# Nanobody mutations against the UPF0235 protein NIS_1507

Target, NIS_1507 from Campylobacterota: MWYKIEDDQVHMFIKAQPNASKNKIAGILGDSLKIAIKAPAVEGAANKELVKFLSKTFKVAKSDIVFASGETSKRKHIVMPYNKKIDDFIKELTQ

Starting nanobody, numbered sequentially along the chain: QVQLQESGGGLVQAGGSLRLSCAASGSGILVGDMGWYRQAPGKEREFVAGITFFGDTKYADSVKGRFTISRDNAKNTVYLQMNSLKPEDTAVYYCAVEAGLGYGSGLDDPKSYDYWGQGTQVTVSS

Modelled complex:
Amino acid sequence: MWYKIEDDQVHMFIKAQPNASKNKIAGILGDSLKIAIKAPAVEGAANKELVKFLSKTFKVAKSDIVFASGETSKRKHIVMPYNKKIDDFIKELTQ
Amino acid sequence: QVQLQESGGGLVQAGGSLRLSCAASGSGILVGDMGWYRQAPGKEREFVAGITFFGDTKYADSVKGRFTISRDNAKNTVYLQMNSLKPEDTAVYYCAVEAGLGYGSGLDDPKSYDYWGQGTQVTVSS
Repeated sequence: MWYKIEDDQVHMFIKAQPNASKNKIAGILGDSLKIAIKAPAVEGAANKELVKFLSKTFKVAKSDIVFASGETSKRKHIVMPYNKKIDDFIKELTQ
Repeated sequence: QVQLQESGGGLVQAGGSLRLSCAASGSGILVGDMGWYRQAPGKEREFVAGITFFGDTKYADSVKGRFTISRDNAKNTVYLQMNSLKPEDTAVYYCAVEAGLGYGSGLDDPKSYDYWGQGTQVTVSS
């Protein structure tokens, strides 16, 4: 499962794909959400760009987006506040 | 990777209505922004309407109040309900879809879309 909801937070398991021409959620791959990231394959740059993208996509403050694990790997465990935009995304994607 | 199938075009009298559909095929595909463009003979292709994954819409001024864009994410299908049709609406209508969900350069920017349909003719006679 690429997500779980606990304690008013969403946990997302994200497979980040750097060196993309633009930021986008590409789809589900197994137990991960694939996200293309317009940033070099340098850990700090890709992570920073991923946080900006998630913040704008889901209307969550960047400071509320936390790496639980995976800062140095392609499969990242991200935690952020659960909100209606995230709920709508999950419902529309998983129907 | 994404295949588009348009339907619903045809000949209609001024004041009439048509409903266009465009289905994006592919199991497990995520389709981001979807839109409709049109091209009349001798004119450049122009934006008609667009819709985000979340249902936010944008319309060209010439169609506001007459056309309604909608989508069914379960079917990866976008619709254009065209009411109060005018002869000036006569064109080939193209659907366009973004591969994946971004918030790129905007619904009315053709560079936002990765796949384009073959087009369906809409002819409005007086």

No binding was measured, and every structure and outcome below is a computational prediction.

## Candidate 1: L30I, L101R and Y103D

Our model suggested that L30I in CDR1, with L101R and Y103D in CDR3, hindered recognition of the target. I30 still packed against target L93. R101 kept the backbone hydrogen bond to target I25 but traded leucine's packing on I25 and F89 for a salt bridge to E92. D103 left target K56 and hydrogen-bonded to N23. The pose shifted, and binder F53 and F54 both lost target F89, so the new polar contacts may not have repaid the lost hydrophobic ones. The starting design remained the parent sequence.

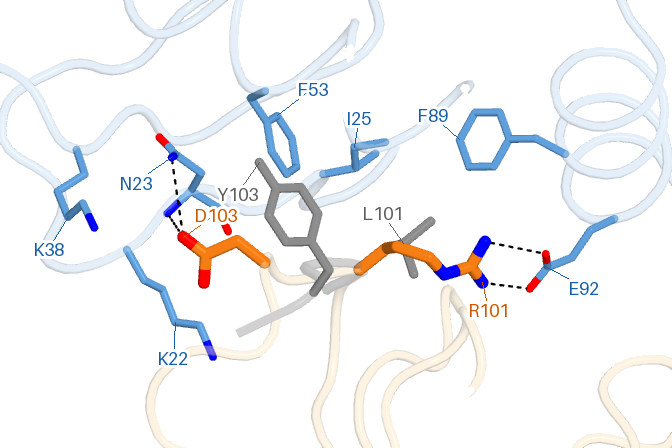
Y103D and L101R near target N23, I25, F53, F89 and E92, with old side chains gray, new ones orange and target residues blue. Dashes in these pictures mark polar contacts in a single prediction; the text counts only contacts that most of the models share.

## Candidate 2: Y103D

With Y103D alone, predicted binding came out stronger than for the parent sequence. Like tyrosine, aspartate packed against F53 and K56 of a target helix, but its negative charge added a salt bridge to K56, the likely source of the gain. Binder F54 also reached target F58, while framework N73 lost its hydrogen bond to target E92. Y103D was carried forward.

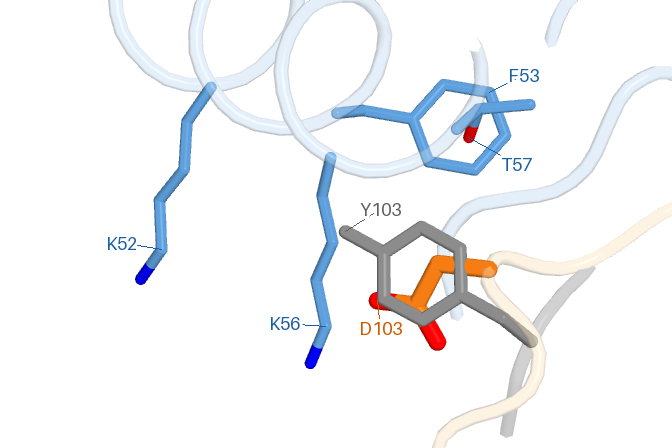
Y103D beside target F53, K56 and T57.

## Candidate 3: L101R, D103Y and S112R

Engineered into the parent sequence, the CDR3 mutations L101R, D103Y and S112R greatly loosened modelled binding. No reliable pose emerged, so no new contacts could be read. The candidate removed both the leucine lying against target I25 and F89 and the aspartate paired with K56. It also added positive charge opposite a lysine-rich surface, but these possible causes could not be separated.

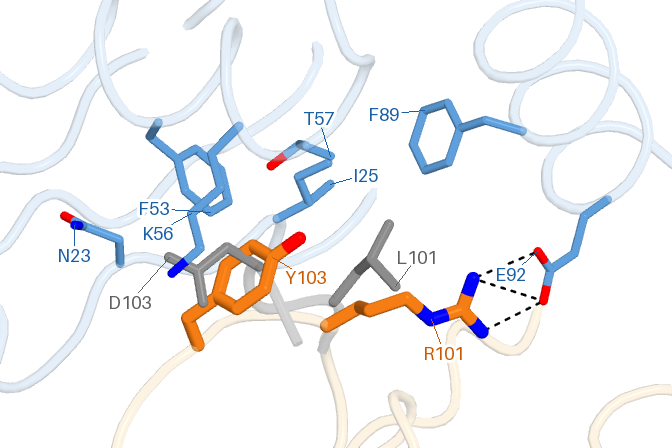
L101R and D103Y with target I25, F53, K56 and F89.

## Candidate 4: L30I, L101R and S105D

Introducing L30I, L101R and S105D sharply lowered the binder's predicted affinity, and the model could not place it with confidence. In the parent sequence, L30 packed on target I25 and L93, while S105 only grazed K56. All the candidates carrying R101 had fallen behind, which suggested that a charge suited the hydrophobic I25 and F89 site poorly, although the mutation was never isolated.

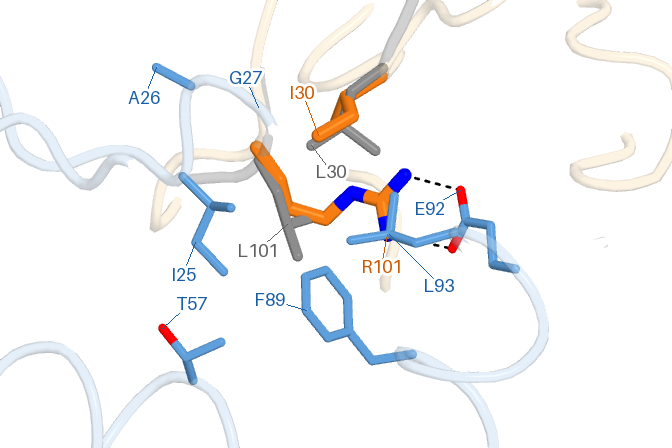
L101R and L30I near target I25, F89, E92 and L93.

## Candidate 5: L30E, A99I and S112N

With L30E, A99I and S112N introduced, computed affinity fell steeply. In CDR3, I99 and N112 retained the backbone hydrogen bonds to target K24 and K22, respectively, and N112 added another bond to K22. E30, however, lost leucine's packing on target I25 and L93 and merely brushed A26, G27 and L93. A carboxylate on this nonpolar patch was the most plausible cause, though not a proven one.

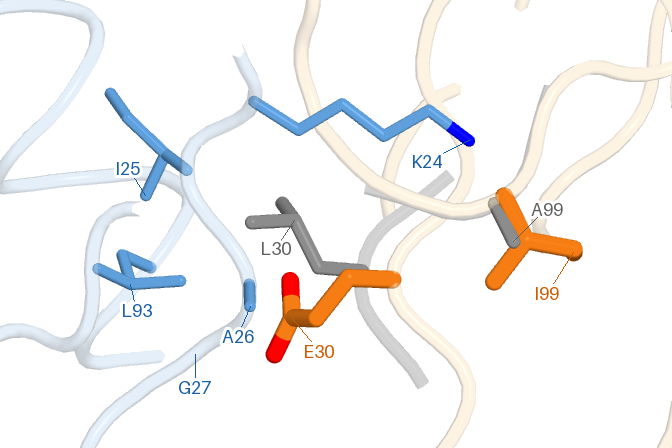
L30E and A99I with target K24, I25 and L93.

## Candidate 6: L30R

Our model suggested that L30R hindered recognition of the target. Arginine still lay against target L93 and hydrogen-bonded to its backbone, but gave up leucine's contact with I25. Binder F54 gained packing on target T57. Together with the glutamate result, this suggested that position 30 preferred a hydrophobic side chain to either charge.

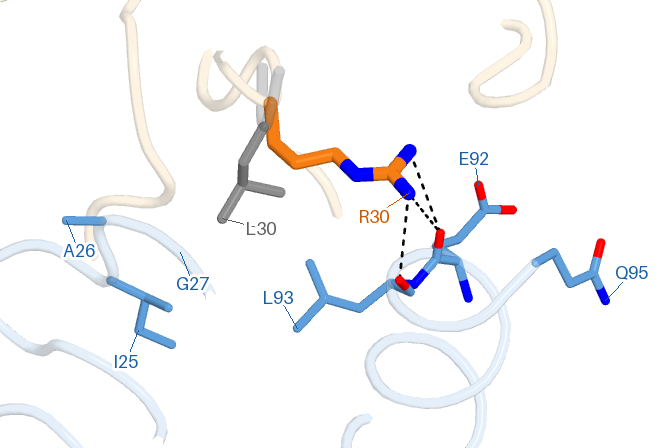
L30R beside target I25, E92 and L93.

## Candidate 7: S112W

With S112W, binding was predicted to be stronger than for the parent sequence. Serine had offered only a backbone hydrogen bond to K22, in a target loop. Tryptophan kept that bond and also packed against the lysine. An indole ring can cover the long aliphatic part of a lysine side chain, which probably explained the gain. S112W joined Y103D in the parent sequence.

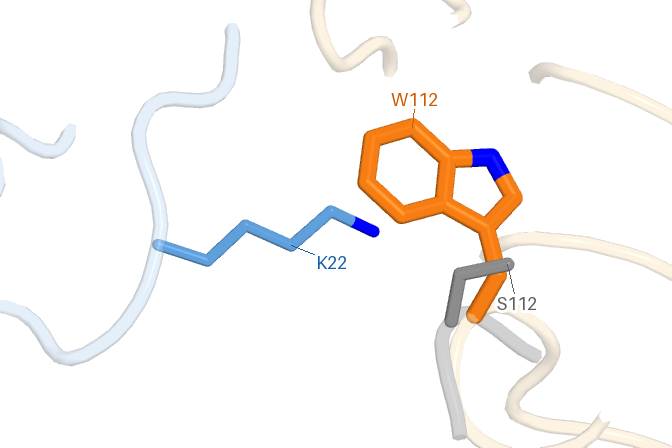
S112W beside target K22.

## Candidate 8: K111D

Engineered into CDR3, the K111D mutation roughly preserved modelled binding. Neither lysine nor aspartate made a lasting contact with the target, so even a charge reversal next to W112 apparently mattered little. The parent sequence kept K111.

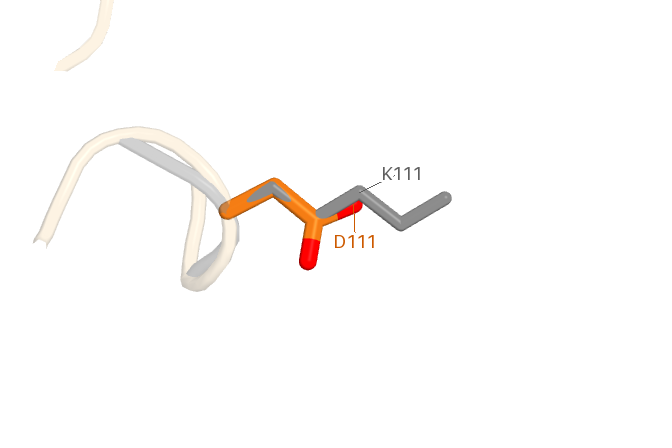
K111D, with no target residue close enough to be drawn.

## Candidate 9: F54L

Introducing F54L into CDR2 lowered the predicted affinity. Phenylalanine had bridged two target helices, touching T57 and F58 on one and K85 and F89 on the other. Leucine reached only K85, D88 and F89, and binder L101 lost its packing on target I25. New contacts from binder N73 to target E92 and binder E98 to target K22 did not compensate. The aromatic ring seemed necessary to span both helices.

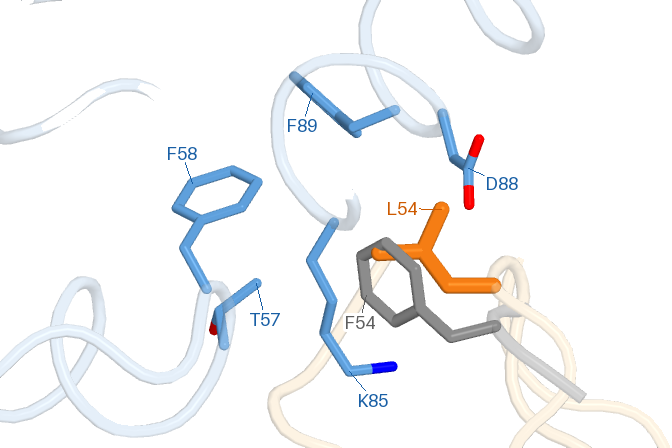
F54L among target T57, F58, K85, D88 and F89.

## Candidate 10: F53Y, F54I and G102E

With F53Y, F54I and G102E introduced, computed affinity dropped sharply, and no dependable pose was found. In the parent sequence, binder F53 packed on target F89 and E92, and G102 sat lightly against target K22, N23, K24, F53 and T57. Glutamate may have crowded that space, or the changes to the CDR2 rings may have disrupted packing.

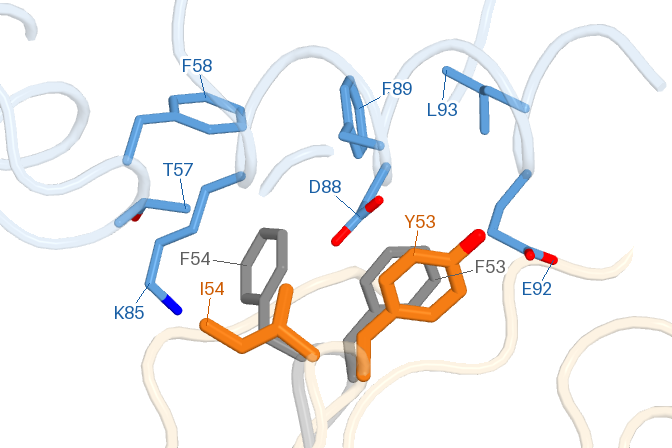
F54I and F53Y laid onto the earlier design's pose, near target T57, F58, K85, F89 and E92.

## Candidate 11: F54E, D103Y and S105D

Our model suggested that F54E, D103Y and S105D severely hindered recognition, leaving the binder's position uncertain. F54E put a charge in place of the ring between the target helices, and D103Y removed the salt-bridge partner of target K56. Either could have contributed, and any benefit from an aspartate at 105, near K56, was hidden.

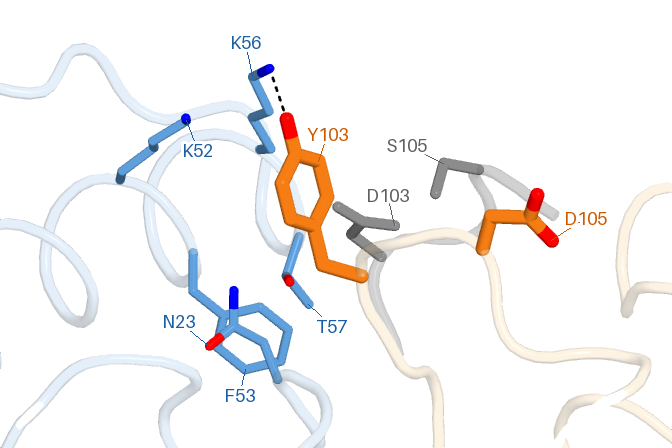
D103Y and S105D near target K52, F53, K56 and T57.

## Candidate 12: F54H, G100N and L101Y

With F54H, G100N and L101Y, modelled binding came out far weaker than for the parent sequence. N100 packed on target I25, which glycine had only skimmed. Y101 retained leucine's contacts with target I25 and F89 and added a hydrogen bond to E92. But the pose shifted: H54 only grazed target K56, T57 and K59, binder F53 left target F89 and E92, and binder L30 left I25. New CDR3 contacts with target N23 and K24 apparently could not replace this packing.

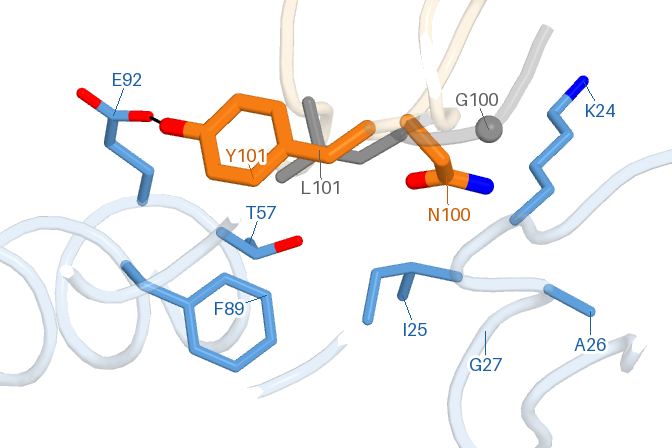
L101Y and G100N near target K24, I25, F89 and E92.

## Candidate 13: L30F, G104V and W112S

Engineered into the parent sequence, L30F, G104V and W112S greatly loosened predicted binding. F30 moved off target I25 to pack on F89, E92 and L93. S112 hydrogen-bonded to target K22 without tryptophan's packing. V104 made no steady contact, but neighbouring D103 lost its packing on target F53 and K56, and binder D56 lost a salt bridge to target K85. Replacing a flexible glycine with branched valine may have distorted CDR3, though no mutation could be singled out.

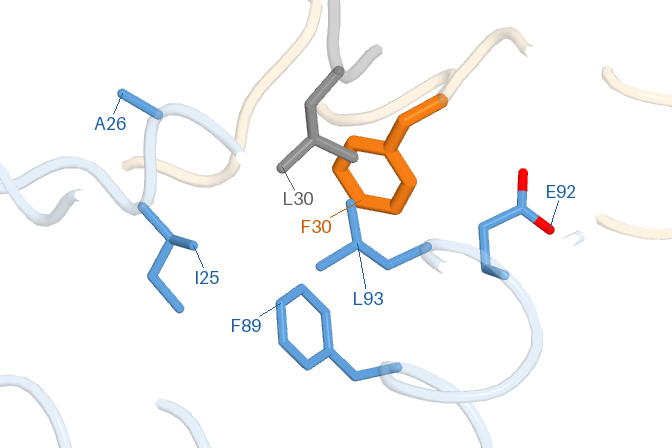
L30F near target I25, F89, E92 and L93.

## Candidate 14: L101F

Introducing L101F lowered the computed affinity by a large margin. Phenylalanine kept leucine's backbone hydrogen bond to target I25 and its packing on I25 and F89. Elsewhere, binder F53 gained target D88, and the bridge from binder D56 to target K85 was lost. These contacts did not explain so large a drop. With Y101 also faring poorly, the site may have been too tight for a ring.

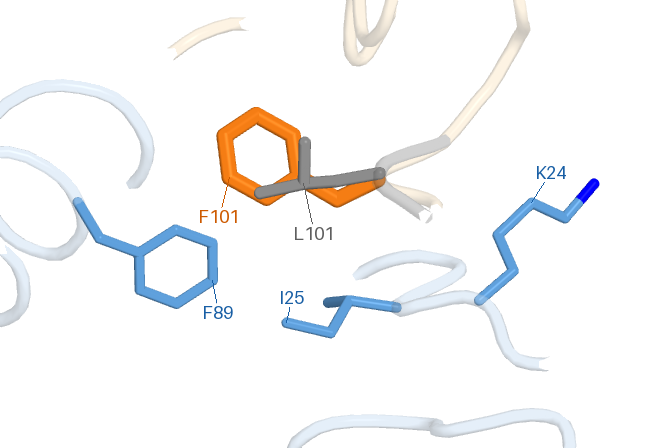
L101F beside target K24, I25 and F89.

## Candidate 15: F53W

With F53W introduced into CDR2, predicted affinity fell steeply. Tryptophan kept phenylalanine's packing on target F89 and E92 and extended to D88. However, binder L101 lost its packing on target I25, and binder D56 its bridge to target K85. The larger ring may have gained its contact by displacing the rest of the interface.

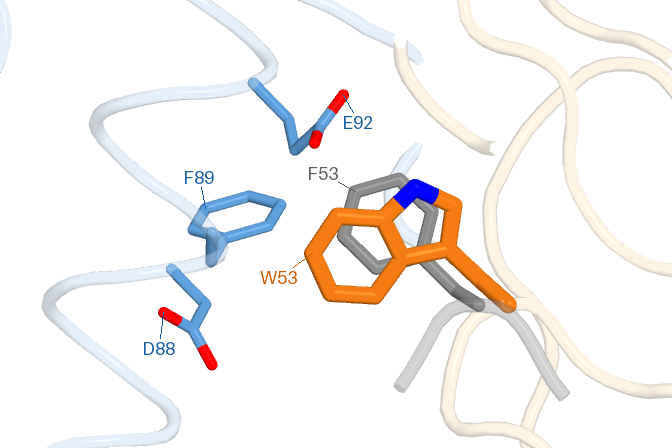
F53W against target D88, F89 and E92.

## Candidate 16: L30F, V31I and W112T

Our model suggested that L30F, V31I and W112T together enhanced recognition of the target. F30 again exchanged target I25 for F89 and E92 while holding L93. Position 31 stayed out of steady contact, and T112 kept the backbone hydrogen bond to target K22 without tryptophan's packing. Binder L101 gained target T57 and F58, and binder F53 gained D88, while binder F54 lost F89 and D56 lost its bridge to K85.

Broader packing across the target helices may have outweighed the losses, but no single mutation could be credited, particularly as L30F had also appeared in candidate 13. All three were carried forward.

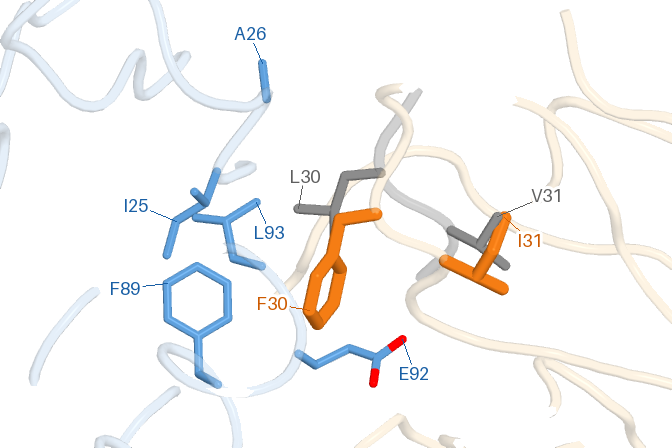
L30F and V31I near target I25, F89, E92 and L93.

## Candidate 17: A99V

With A99V, modelled binding came out about equal to that of the parent sequence. Both residues hydrogen-bonded to target K24 through the backbone, and the larger side chain added no contact. A99 was retained.

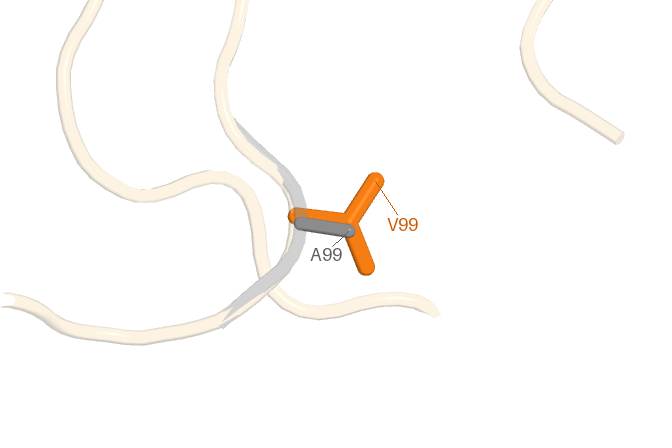
A99V, with no target residue close enough to be drawn.

## What the predictions favor

Candidate 16 was the best design overall. It carried L30F, V31I, Y103D and S112T, had a confidently modelled interface, and was predicted to bind far better than the starting nanobody.

Final sequence: QVQLQESGGGLVQAGGSLRLSCAASGSGIFIGDMGWYRQAPGKEREFVAGITFFGDTKYADSVKGRFTISRDNAKNTVYLQMNSLKPEDTAVYYCAVEAGLGDGSGLDDPKTYDYWGQGTQVTVSS

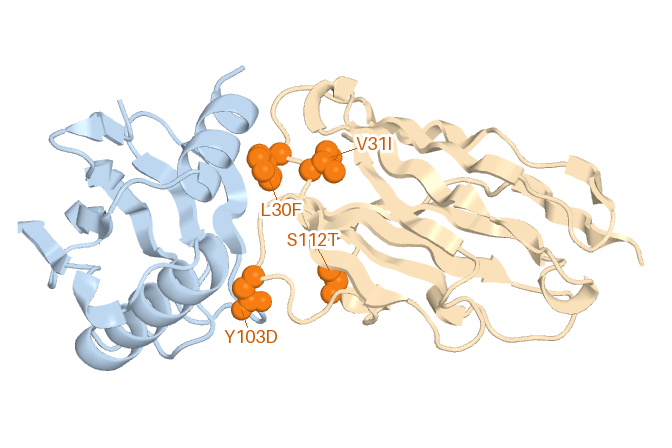
The whole final complex, with the target pale blue, the binder pale orange and side chains that differ from the start as orange spheres.

The predictions favored a hydrophobic core of closely fitted side chains. Binder L101 bonded to the backbone of the target strand at I25 and packed on I25, T57, F58 and F89. Binder F53 covered target D88, F89 and E92, while binder F54 spanned T57, F58 and K85. Position 30 suited leucine or, in the final combination, phenylalanine against target L93.

Around this core, the target's lysines favored acidic partners and backbone hydrogen bonds. Binder D103 paired with target K56, and binder D114 with K24, having begun on K22. Binder A99 and T112 made backbone bonds to target K24 and K22. Position 99 tolerated valine, and at 112 tryptophan's packing helped but was dispensable in the final combination.

The predictions argued against charges at binder position 30, arginine or rings at 101, tryptophan at 53, and smaller or polar residues at 54, although several of these were tested only in combination. Extra polar contacts generally failed to make up for disturbed hydrophobic packing.